User: I have an 82-residue minibinder against a DUF47 family protein from Ignisphaera aggregans, and I want to learn what makes it better or worse.
The target sequence, which may be one domain of the protein, is: MFKDFLLKLRGKKGVQGTVDRETMYALYNLLIDVRFDLVEAFYNIARRRLRELYDLYSMTMLKFDKLLQALRRLLDKPIEYGLKRLTDDEVDKFIYILPLELSMTMRSLIQNSKMLKEFSQSTPQHYLKSIINIIDDCIEDVAKYADRILDTYQ
The starting design is: SREEIRRASEAAFDAGDEVVELNRAGIKDVRLERAVDATAEKYDAFKQTYEDSGIDDRDVEFDLRAVKDLIDQSRISLARAQ

Folding the sequences together gives this model.
């Protein structure tokens, strides 16, 4: 599923690409913003030497970055929007561009990434593990949904 | 020695802390690039000091991995600016 999605993204362009492109563009910008929180949390977990949790999270980070790289390729050129975080209004604008199912998953990913960043500094690791598992599920769901979108617009 | 390893580790994490601060601010220009390159230099020194020591220490190996991962993750961000 995820592997097939990545293969489809490599070569897809066309008339339908304008609609897919707007959705993928919005998704890409949201994921870039989420990444700031994920990287900070990852480092915080390392500084606390939570080794087992770090290993789990490193697999989640790998999946996340593979999704980002696939989207970057689809968009031809990486979007060079802002070296700054998105404002809440900008997040809402990008969310409203997404199909409803994808928008709900992205809201969950955003919320849990902020929680992980905040809690990673001190919170006991079993709570962090629960949040990381939710984030991992969101990333998988985003990839599956994007694959279904591409199949629909063939 | 363990003290040399500790100093090298501390230097690498001090450099890495600046990378995290720039990342938190959303800064992805030459300032981030310089901070990442400085961290990579400290990482290389940290790694060499550990390898030369002959010491086998799980905590040090974890610290090396953590600094390396930060460098790699930050370079993904910088590659977009190229």
């Amino acid at each position: 599923m995820f592997k097939d999605f990545l293969l489809k993204l490599r070569g897809k362009k066309g008339v339908q690409g304008t609609v897919d492109r707007e959705t993928m563009y919005a998704l890409y910008n949201l994921l870039i913003d989420v990444r700031f929180d994920l990287v900070e949390a990852f480092y915080n977990i390392a500084r606390r030497r939570l080794r087992e949790l770090y290993d789990l999270y490193s697999m989640t980070m790998l999946k996340f970055d593979k999704l980002l790289q696939a989207l970057r390729r689809l968009l031809d050129k990486p979007i060079e929007y802002g070296l700054k975080r998105l404002t809440d209004d900008e997040v809402d604008k990008f969310i409203y561009i997404l199909p409803l199912e994808l928008s709900m998953t992205m809201r969950s990913l955003i919320q849990n990434s902020k929680m992980l960043k905040e809690f990673s500094q001190s919170t006991p690791q079993h709570y962090l593990k629960s949040i990381i598992n939710i984030i991992d599920d969101c990333i998988e769901d985003v990839a599956k949904y994007a694959d279904r979108i591409l199949d629909t617009y063939q | 020695s363990r003290e040399e390893i500790r100093r090298a580790s501390e230097a690498a994490f001090d450099a890495g802390d600046e990378v995290v601060e720039l990342n938190r601010a959303g800064i992805k220009d030459v300032r981030l690039e310089r901070a990442v390159d400085a961290t990579a230099e400290k990482y290389d020194a940290f790694k060499q000091t550990y390898e030369d020591s002959g010491i086998d220490d799980r905590d040090v190996e974890f610290d090396l991995r953590a600094v390396k991962d930060l460098i790699d993750q930050s370079r993904i961000s910088l590659a977009r600016a190229q």
How does the starting design sit on the target?

Model: It uses helix 1, helix 3 and the loop after helix 1. On helix 1, the binder's Phe13 and Val20 lie against target Tyr43, Asp17 pairs with target Arg47 and hydrogen-bonds to Tyr43, and Arg24 pairs with target Glu40. In the loop, the backbones of Gly26 and Ile27 hydrogen-bond with the backbones of target Lys84 and Leu83. On helix 3, Phe62 sits among target Ala46, Arg49, Arg51 and Tyr54, while Asp63, Arg65, Asp69, Gln73 and Ser77 make polar contacts. All of this, the outcomes included, is a structure prediction model's view of the interface, not a laboratory measurement.

User: Trial 1 is p.Arg58Tyr, on helix 3 of the binder. What happens?

Model: Predicted affinity stays about level, so the starting design remains the running best. The binder's Arg58 sits close to target Arg51, two positive charges side by side. Tyr58 removes that clash of charge and rests against Arg51 instead. The likely reading is that this contact matters little either way.

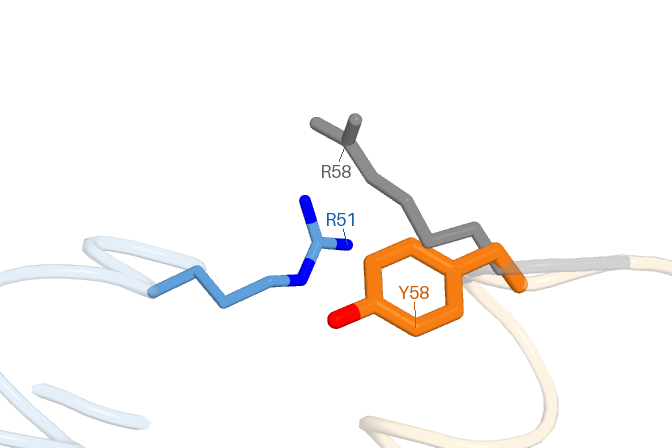
Close-up of p.Arg58Tyr near target Arg51, with the old side chain in gray, the new one in orange and the target's residues in blue. Only one of the repeated predictions is pictured each time, with dashes for its possible hydrogen bonds; the text counts only contacts that most of the models share.

User: Trial 2 puts p.Arg24Tyr on helix 1 of the starting design. How does it fare?

Model: Predicted affinity falls sharply, and the mutation is not kept. Arg24 forms a salt bridge with target Glu40. Tyr24 still lies against Glu40, and reaches target Lys117 too, but it has no positive charge to offer the acid. The binder's Asp17 also loses its side-chain hydrogen bond to target Tyr43. The lost charge pairing probably accounts for part of the drop.

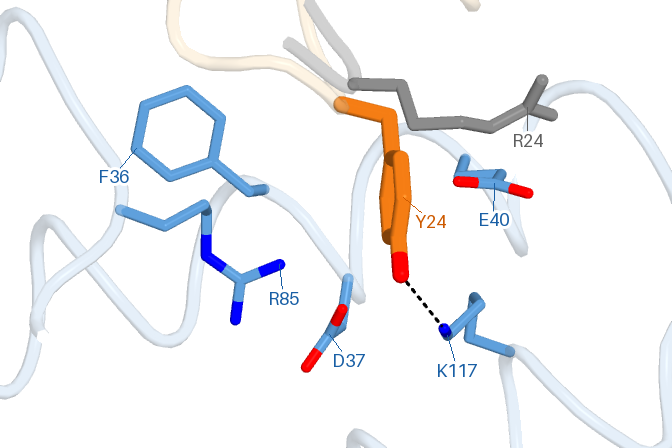
Close-up of p.Arg24Tyr with target Phe36, Asp37, Glu40, Arg85 and Lys117.

User: Trial 3 is p.Asp59Asn on helix 3, again on the starting design. Does it change the prediction?

Model: Hardly at all: predicted affinity is about the same, and the running best stands. Asp59 pairs with target Arg51 and touches target Arg49. Asn59 gives up the charge but hydrogen-bonds to Arg51, which may be enough to compensate.

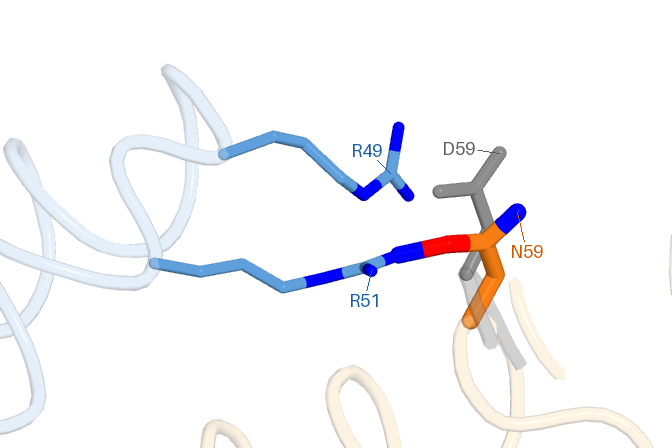
Close-up of p.Asp59Asn with target Arg49 and Arg51.

User: In trial 4, p.Asp17Ala shortens a side chain on helix 1 of the starting design. What is the outcome?

Model: Predicted affinity decreases by a large margin, so Asp17 stays. Asp17 hydrogen-bonds to target Tyr43 and forms a salt bridge with target Arg47. Alanine can do neither with its side chain, and the model no longer settles on a binding arrangement it trusts. Losing those polar contacts is a plausible cause.

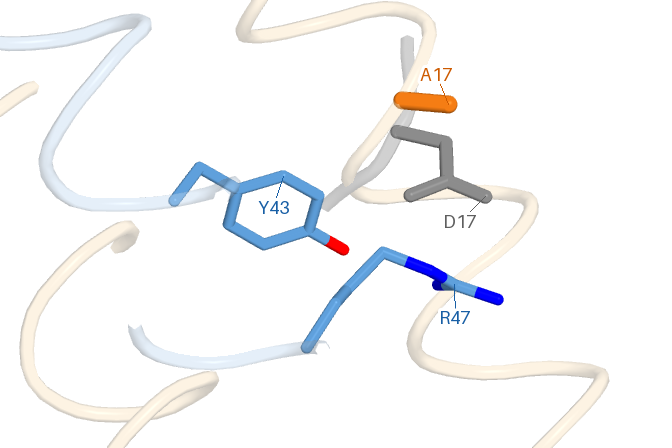
Close-up of p.Asp17Ala with target Tyr43 and Arg47.

User: Trial 5 moves to the loop after helix 1, with p.Asp29Leu on the starting design. What does the model say?

Model: Predicted affinity falls, and the mutation is dropped. Asp29 only grazes target Leu83, whereas Leu29 lies firmly against it. The backbone of Asp17 also gains a hydrogen bond to target Tyr43, yet the neighboring Lys28 loses its contact with target Phe36. That loss may outweigh the gains, though the contacts don't settle it.

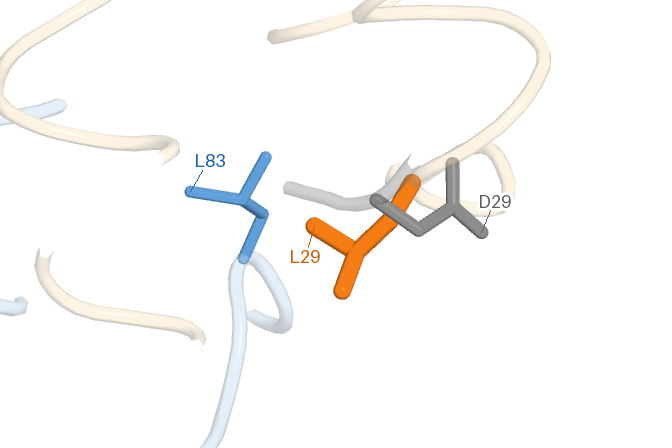
Close-up of p.Asp29Leu with target Leu83.

User: Trial 6 returns to position 17 with p.Asp17Tyr, still on the starting design. What comes of an aromatic ring there?

Model: Predicted affinity drops steeply, and the running best is unchanged. The aspartate's contacts with target Tyr43 and Arg47 are gone, and once more the model finds no arrangement it trusts. Tyrosine is polar at its tip but uncharged, so it cannot replace the salt bridge to Arg47, a likely part of the problem.

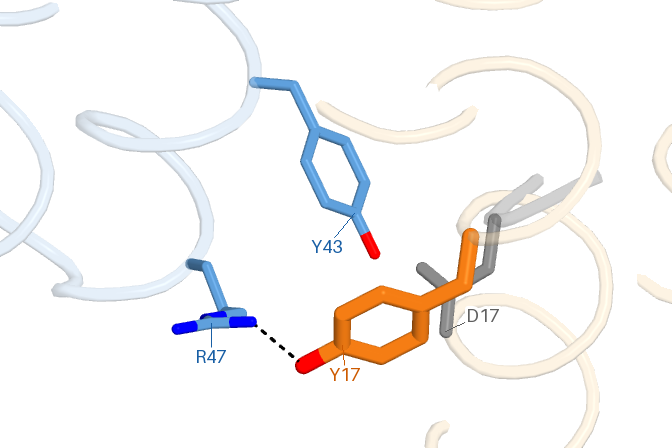
Close-up of p.Asp17Tyr with target Tyr43 and Arg47.

User: And trial 7, p.Asp17Met, at the same place on the same design?

Model: Again predicted affinity falls a long way, and Asp17 is retained. Methionine is flexible and largely nonpolar, with no charge for target Arg47. As with alanine and tyrosine, the predicted placement becomes unreliable, which fits a need for the acid here.

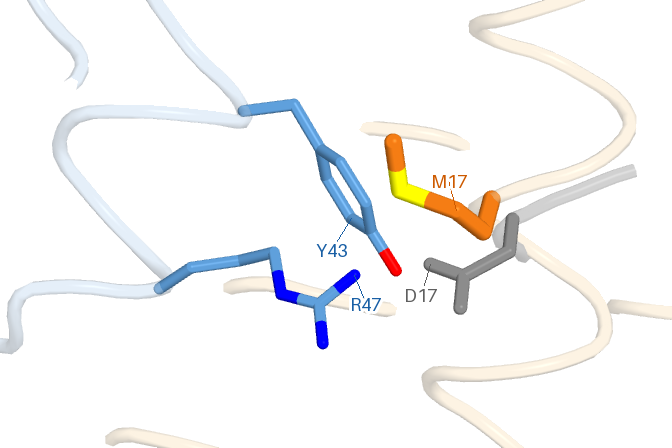
Close-up of p.Asp17Met with target Tyr43 and Arg47.

User: Trial 8 is p.Ala81Arg, near the end of helix 3 on the starting design. Does it matter?

Model: Predicted affinity shows no real change, and the running best carries on as it was. Ala81 makes only a glancing contact with target Glu80. Arg81 is longer and positively charged, but it gets no more than a light touch on Glu80 and target Tyr81. With no firm new contact, a flat result is unsurprising.

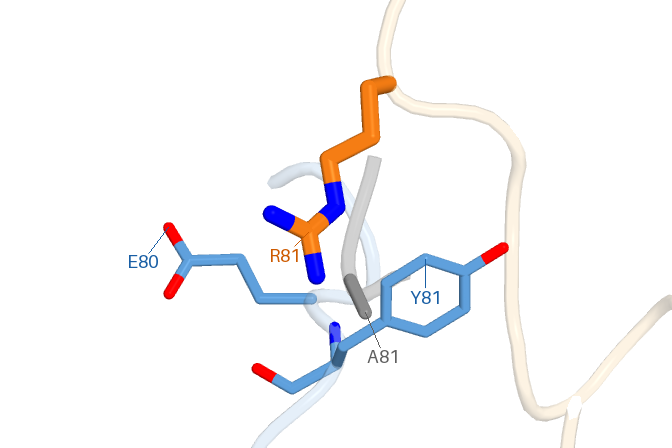
Close-up of p.Ala81Arg with target Glu80 and Tyr81, the old binder laid onto the new pose.

User: Trial 9 goes back to the loop with p.Asp29Asn on the starting design. What does this one do?

Model: It leaves predicted affinity about where it was, so nothing is carried forward. Both Asp29 and Asn29 merely brush target Leu83. The two side chains are similar in size, and removing the charge costs nothing visible, so a negative charge is probably not needed here.

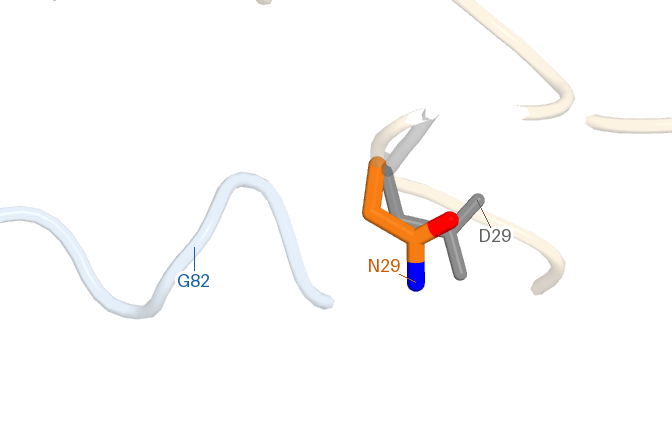
Close-up of p.Asp29Asn with target Gly82, the old binder laid onto the new pose.

User: Trial 10 reverses the charge at position 17, p.Asp17Arg, on the starting design. What is the result?

Model: Predicted affinity decreases, though less severely than with the other three replacements at this position, and Asp17 stays. The salt bridge to target Arg47 becomes a meeting of two positive charges, and the hydrogen bond to target Tyr43 disappears. Elsewhere the binder's Ala66 comes to rest against target Tyr54, and its Arg80 against target Arg72, another pair of like charges. Losing the acid probably hurts, but the contacts don't show why arginine fares less badly than the uncharged residues.

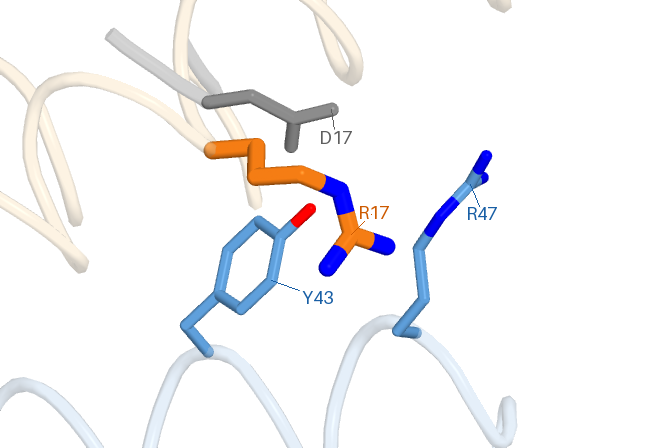
Close-up of p.Asp17Arg with target Tyr43 and Arg47.

User: Trial 11 is p.Gly26Ile, in the loop of the starting design. How does a bulkier residue do?

Model: Predicted affinity falls heavily, and the mutation is rejected. The backbone of Gly26 hydrogen-bonds with the backbone of target Lys84. Ile26 keeps no steady contact with the target, the whole binder shifts, and Lys28 loses its hold on target Phe36. Glycine has no side chain to accommodate, so isoleucine's bulk may be what disturbs this close approach.

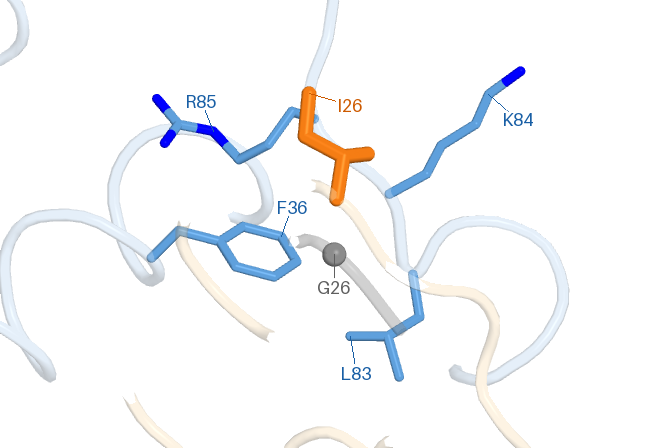
Close-up of p.Gly26Ile with target Phe36, Leu83, Lys84 and Arg85.

User: Trial 12 is p.Asn23Ile, on helix 1 of the starting design. What does the swap bring?

Model: Predicted affinity rises, and the design with Ile23 becomes the running best. Asn23 lies against target Phe36 and Val39. Ile23 keeps only the Phe36 contact, but a nonpolar side chain probably suits that ring better than a polar amide. Other contacts appear as well: Asp17 adds a backbone hydrogen bond to target Tyr43, and the side chain of Lys28 hydrogen-bonds to the backbone of target Gly82 and rests against target Lys84.

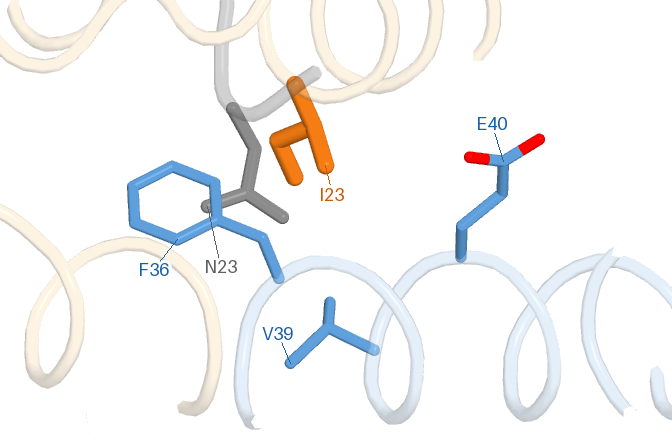
Close-up of p.Asn23Ile with target Phe36, Val39 and Glu40.

User: So Ile23 is now in place. Trial 13 adds p.Arg65Lys on helix 3. Is one positive charge as good as another?

Model: Not here: predicted affinity decreases, and Arg65 is kept. In the running best, Arg65 lies against target Tyr54, pairs with target Asp55 and hydrogen-bonds to target Ser58. Lys65 retains only a faint contact with Tyr54. Val20 gains contact with target Glu40, but that doesn't make up the difference. Arginine's larger, multiply hydrogen-bonding head group is a likely advantage.

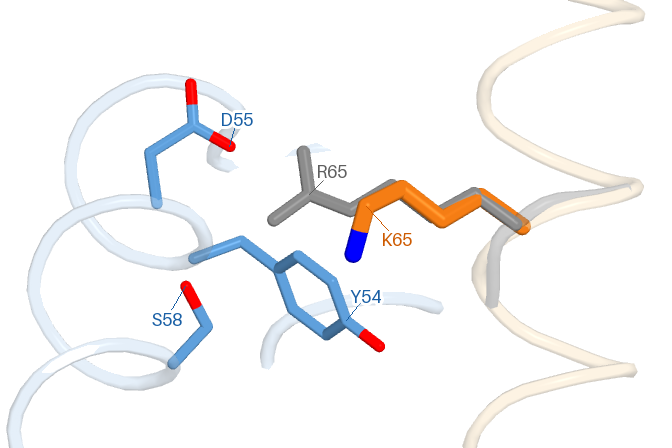
Close-up of p.Arg65Lys with target Tyr54, Asp55 and Ser58.

User: Trial 14 is p.Ser77Gly, also on helix 3, with Ile23 retained. What changes?

Model: Very little: predicted affinity is about the same, and Ser77 remains. Ser77 hydrogen-bonds to target Arg35, while Gly77, with no side chain, just grazes Arg35 and target Glu80. Asp59 gains contact with target Arg49, and Asp17 loses its backbone hydrogen bond to target Tyr43. The serine's hydrogen bond seems to contribute little.

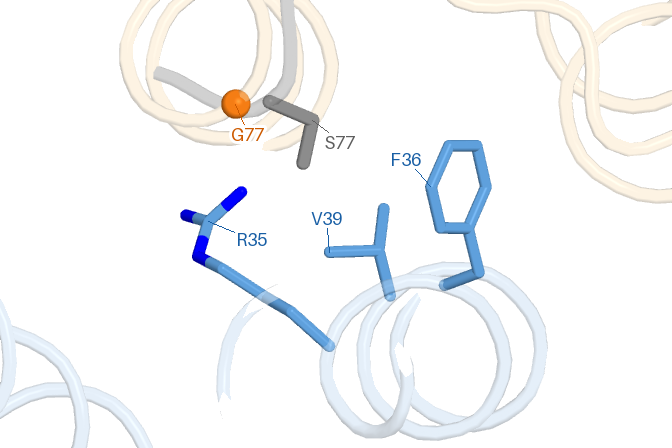
Close-up of p.Ser77Gly with target Arg35, Phe36 and Val39.

User: Trial 15 exchanges one nonpolar residue for another, p.Leu70Ile on helix 3 of the running best. How does that go?

Model: Predicted affinity goes down, and Leu70 stays. Both residues rest against target Tyr43, so the listed contacts don't explain the loss. The side chains are equally nonpolar but differ in shape, which may matter here.

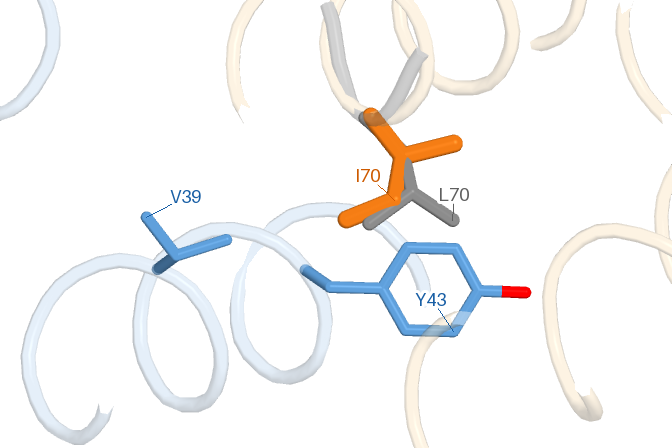
Close-up of p.Leu70Ile with target Val39 and Tyr43.

User: Trial 16 is p.Arg80Phe, near the end of helix 3, on the design with Ile23. What does the model make of it?

Model: Predicted affinity increases, and the design with both Ile23 and Phe80 is the new running best. Arg80 has no steady contact with the target. Phe80 settles against target Ile32, Asp65, Leu68 and Gln69, and its backbone hydrogen-bonds to target Tyr28 and Arg72. A large nonpolar ring probably suits the Ile32 and Leu68 surface better than a charged side chain.

There are trades elsewhere. Val20 touches target Glu40, Asp59 touches target Arg49, and the Lys28 side chain hydrogen-bonds to the backbone of target Lys84. In exchange, Lys28 loses a salt bridge with target Glu80, Arg65 its hydrogen bond to Ser58, and Gln73 one to Asp65.

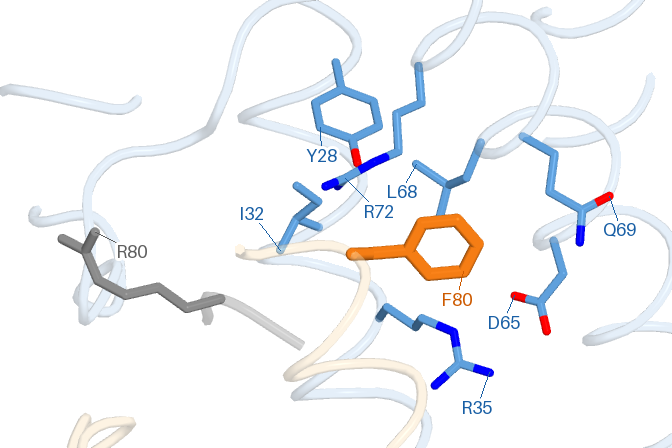
Close-up of p.Arg80Phe with target Tyr28, Ile32, Arg35, Asp65, Leu68, Gln69 and Arg72, the old binder laid onto the new pose.

User: Trial 17 takes that design and makes p.Phe13Asp on helix 1. Does an acid work there?

Model: No, predicted affinity falls drastically, and Phe13 is kept. Phe13 lies against target Tyr43 and Arg47, and its backbone hydrogen-bonds to Tyr43. Asp13 gains a salt bridge with Arg47 but loses both contacts with Tyr43. The new charge pair evidently doesn't compensate in the prediction, probably because the aromatic surface is gone.

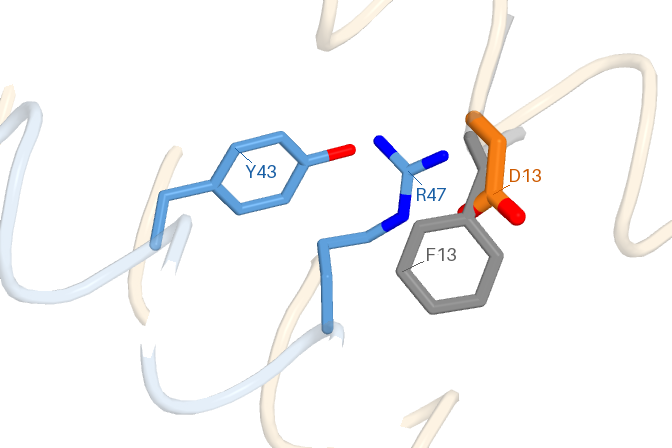
Close-up of p.Phe13Asp with target Tyr43 and Arg47.

User: Which design stands as the overall best, then?

Model: The one carrying p.Asn23Ile/p.Arg80Phe, whose predicted affinity is far above that of the starting design. The model is confident in its interface.
The final sequence is: SREEIRRASEAAFDAGDEVVELIRAGIKDVRLERAVDATAEKYDAFKQTYEDSGIDDRDVEFDLRAVKDLIDQSRISLAFAQ

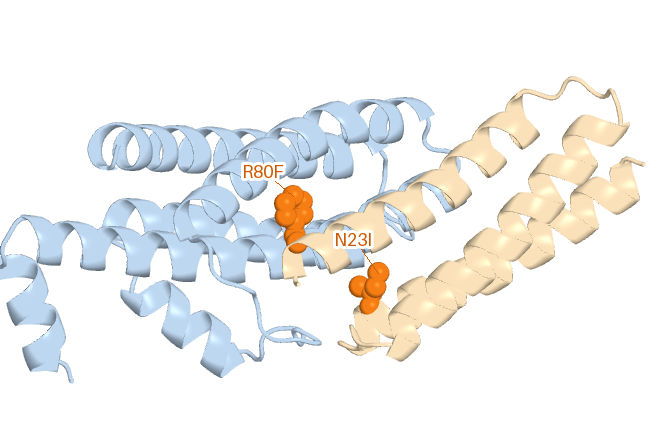
The whole final complex, target in pale blue and binder in pale orange, with the side chains that differ from the start as orange spheres.

User: What does this target want from a binder?

Model: The predictions favor nonpolar side chains at several points along the two contacting helices. Phe13 belongs against target Tyr43 and Arg47, and aspartate is a poor substitute despite its salt bridge. Isoleucine at 23 suits target Phe36 better than asparagine, and phenylalanine at 80 suits the patch around target Ile32 and Leu68 better than arginine. Leucine is preferred over isoleucine at 70, for reasons the contacts leave open.

Charge matters where it meets a partner. Position 17 wants aspartate, facing target Arg47 and Tyr43; alanine, tyrosine, methionine and arginine all do worse. Position 24 favors arginine over tyrosine opposite target Glu40, and position 65 favors arginine over lysine beside target Tyr54 and Asp55.

In the loop, keep glycine at 26, where its backbone meets that of target Lys84, and avoid isoleucine. Position 29 accepts asparagine as readily as aspartate, but leucine is predicted to weaken binding. The tested changes at 58, 59, 77 and 81 make little difference, so those positions look more forgiving. Phe62, Asp63, Asp69 and Gln73 also make contacts in the final model, but no trial changes them, so their importance remains untested.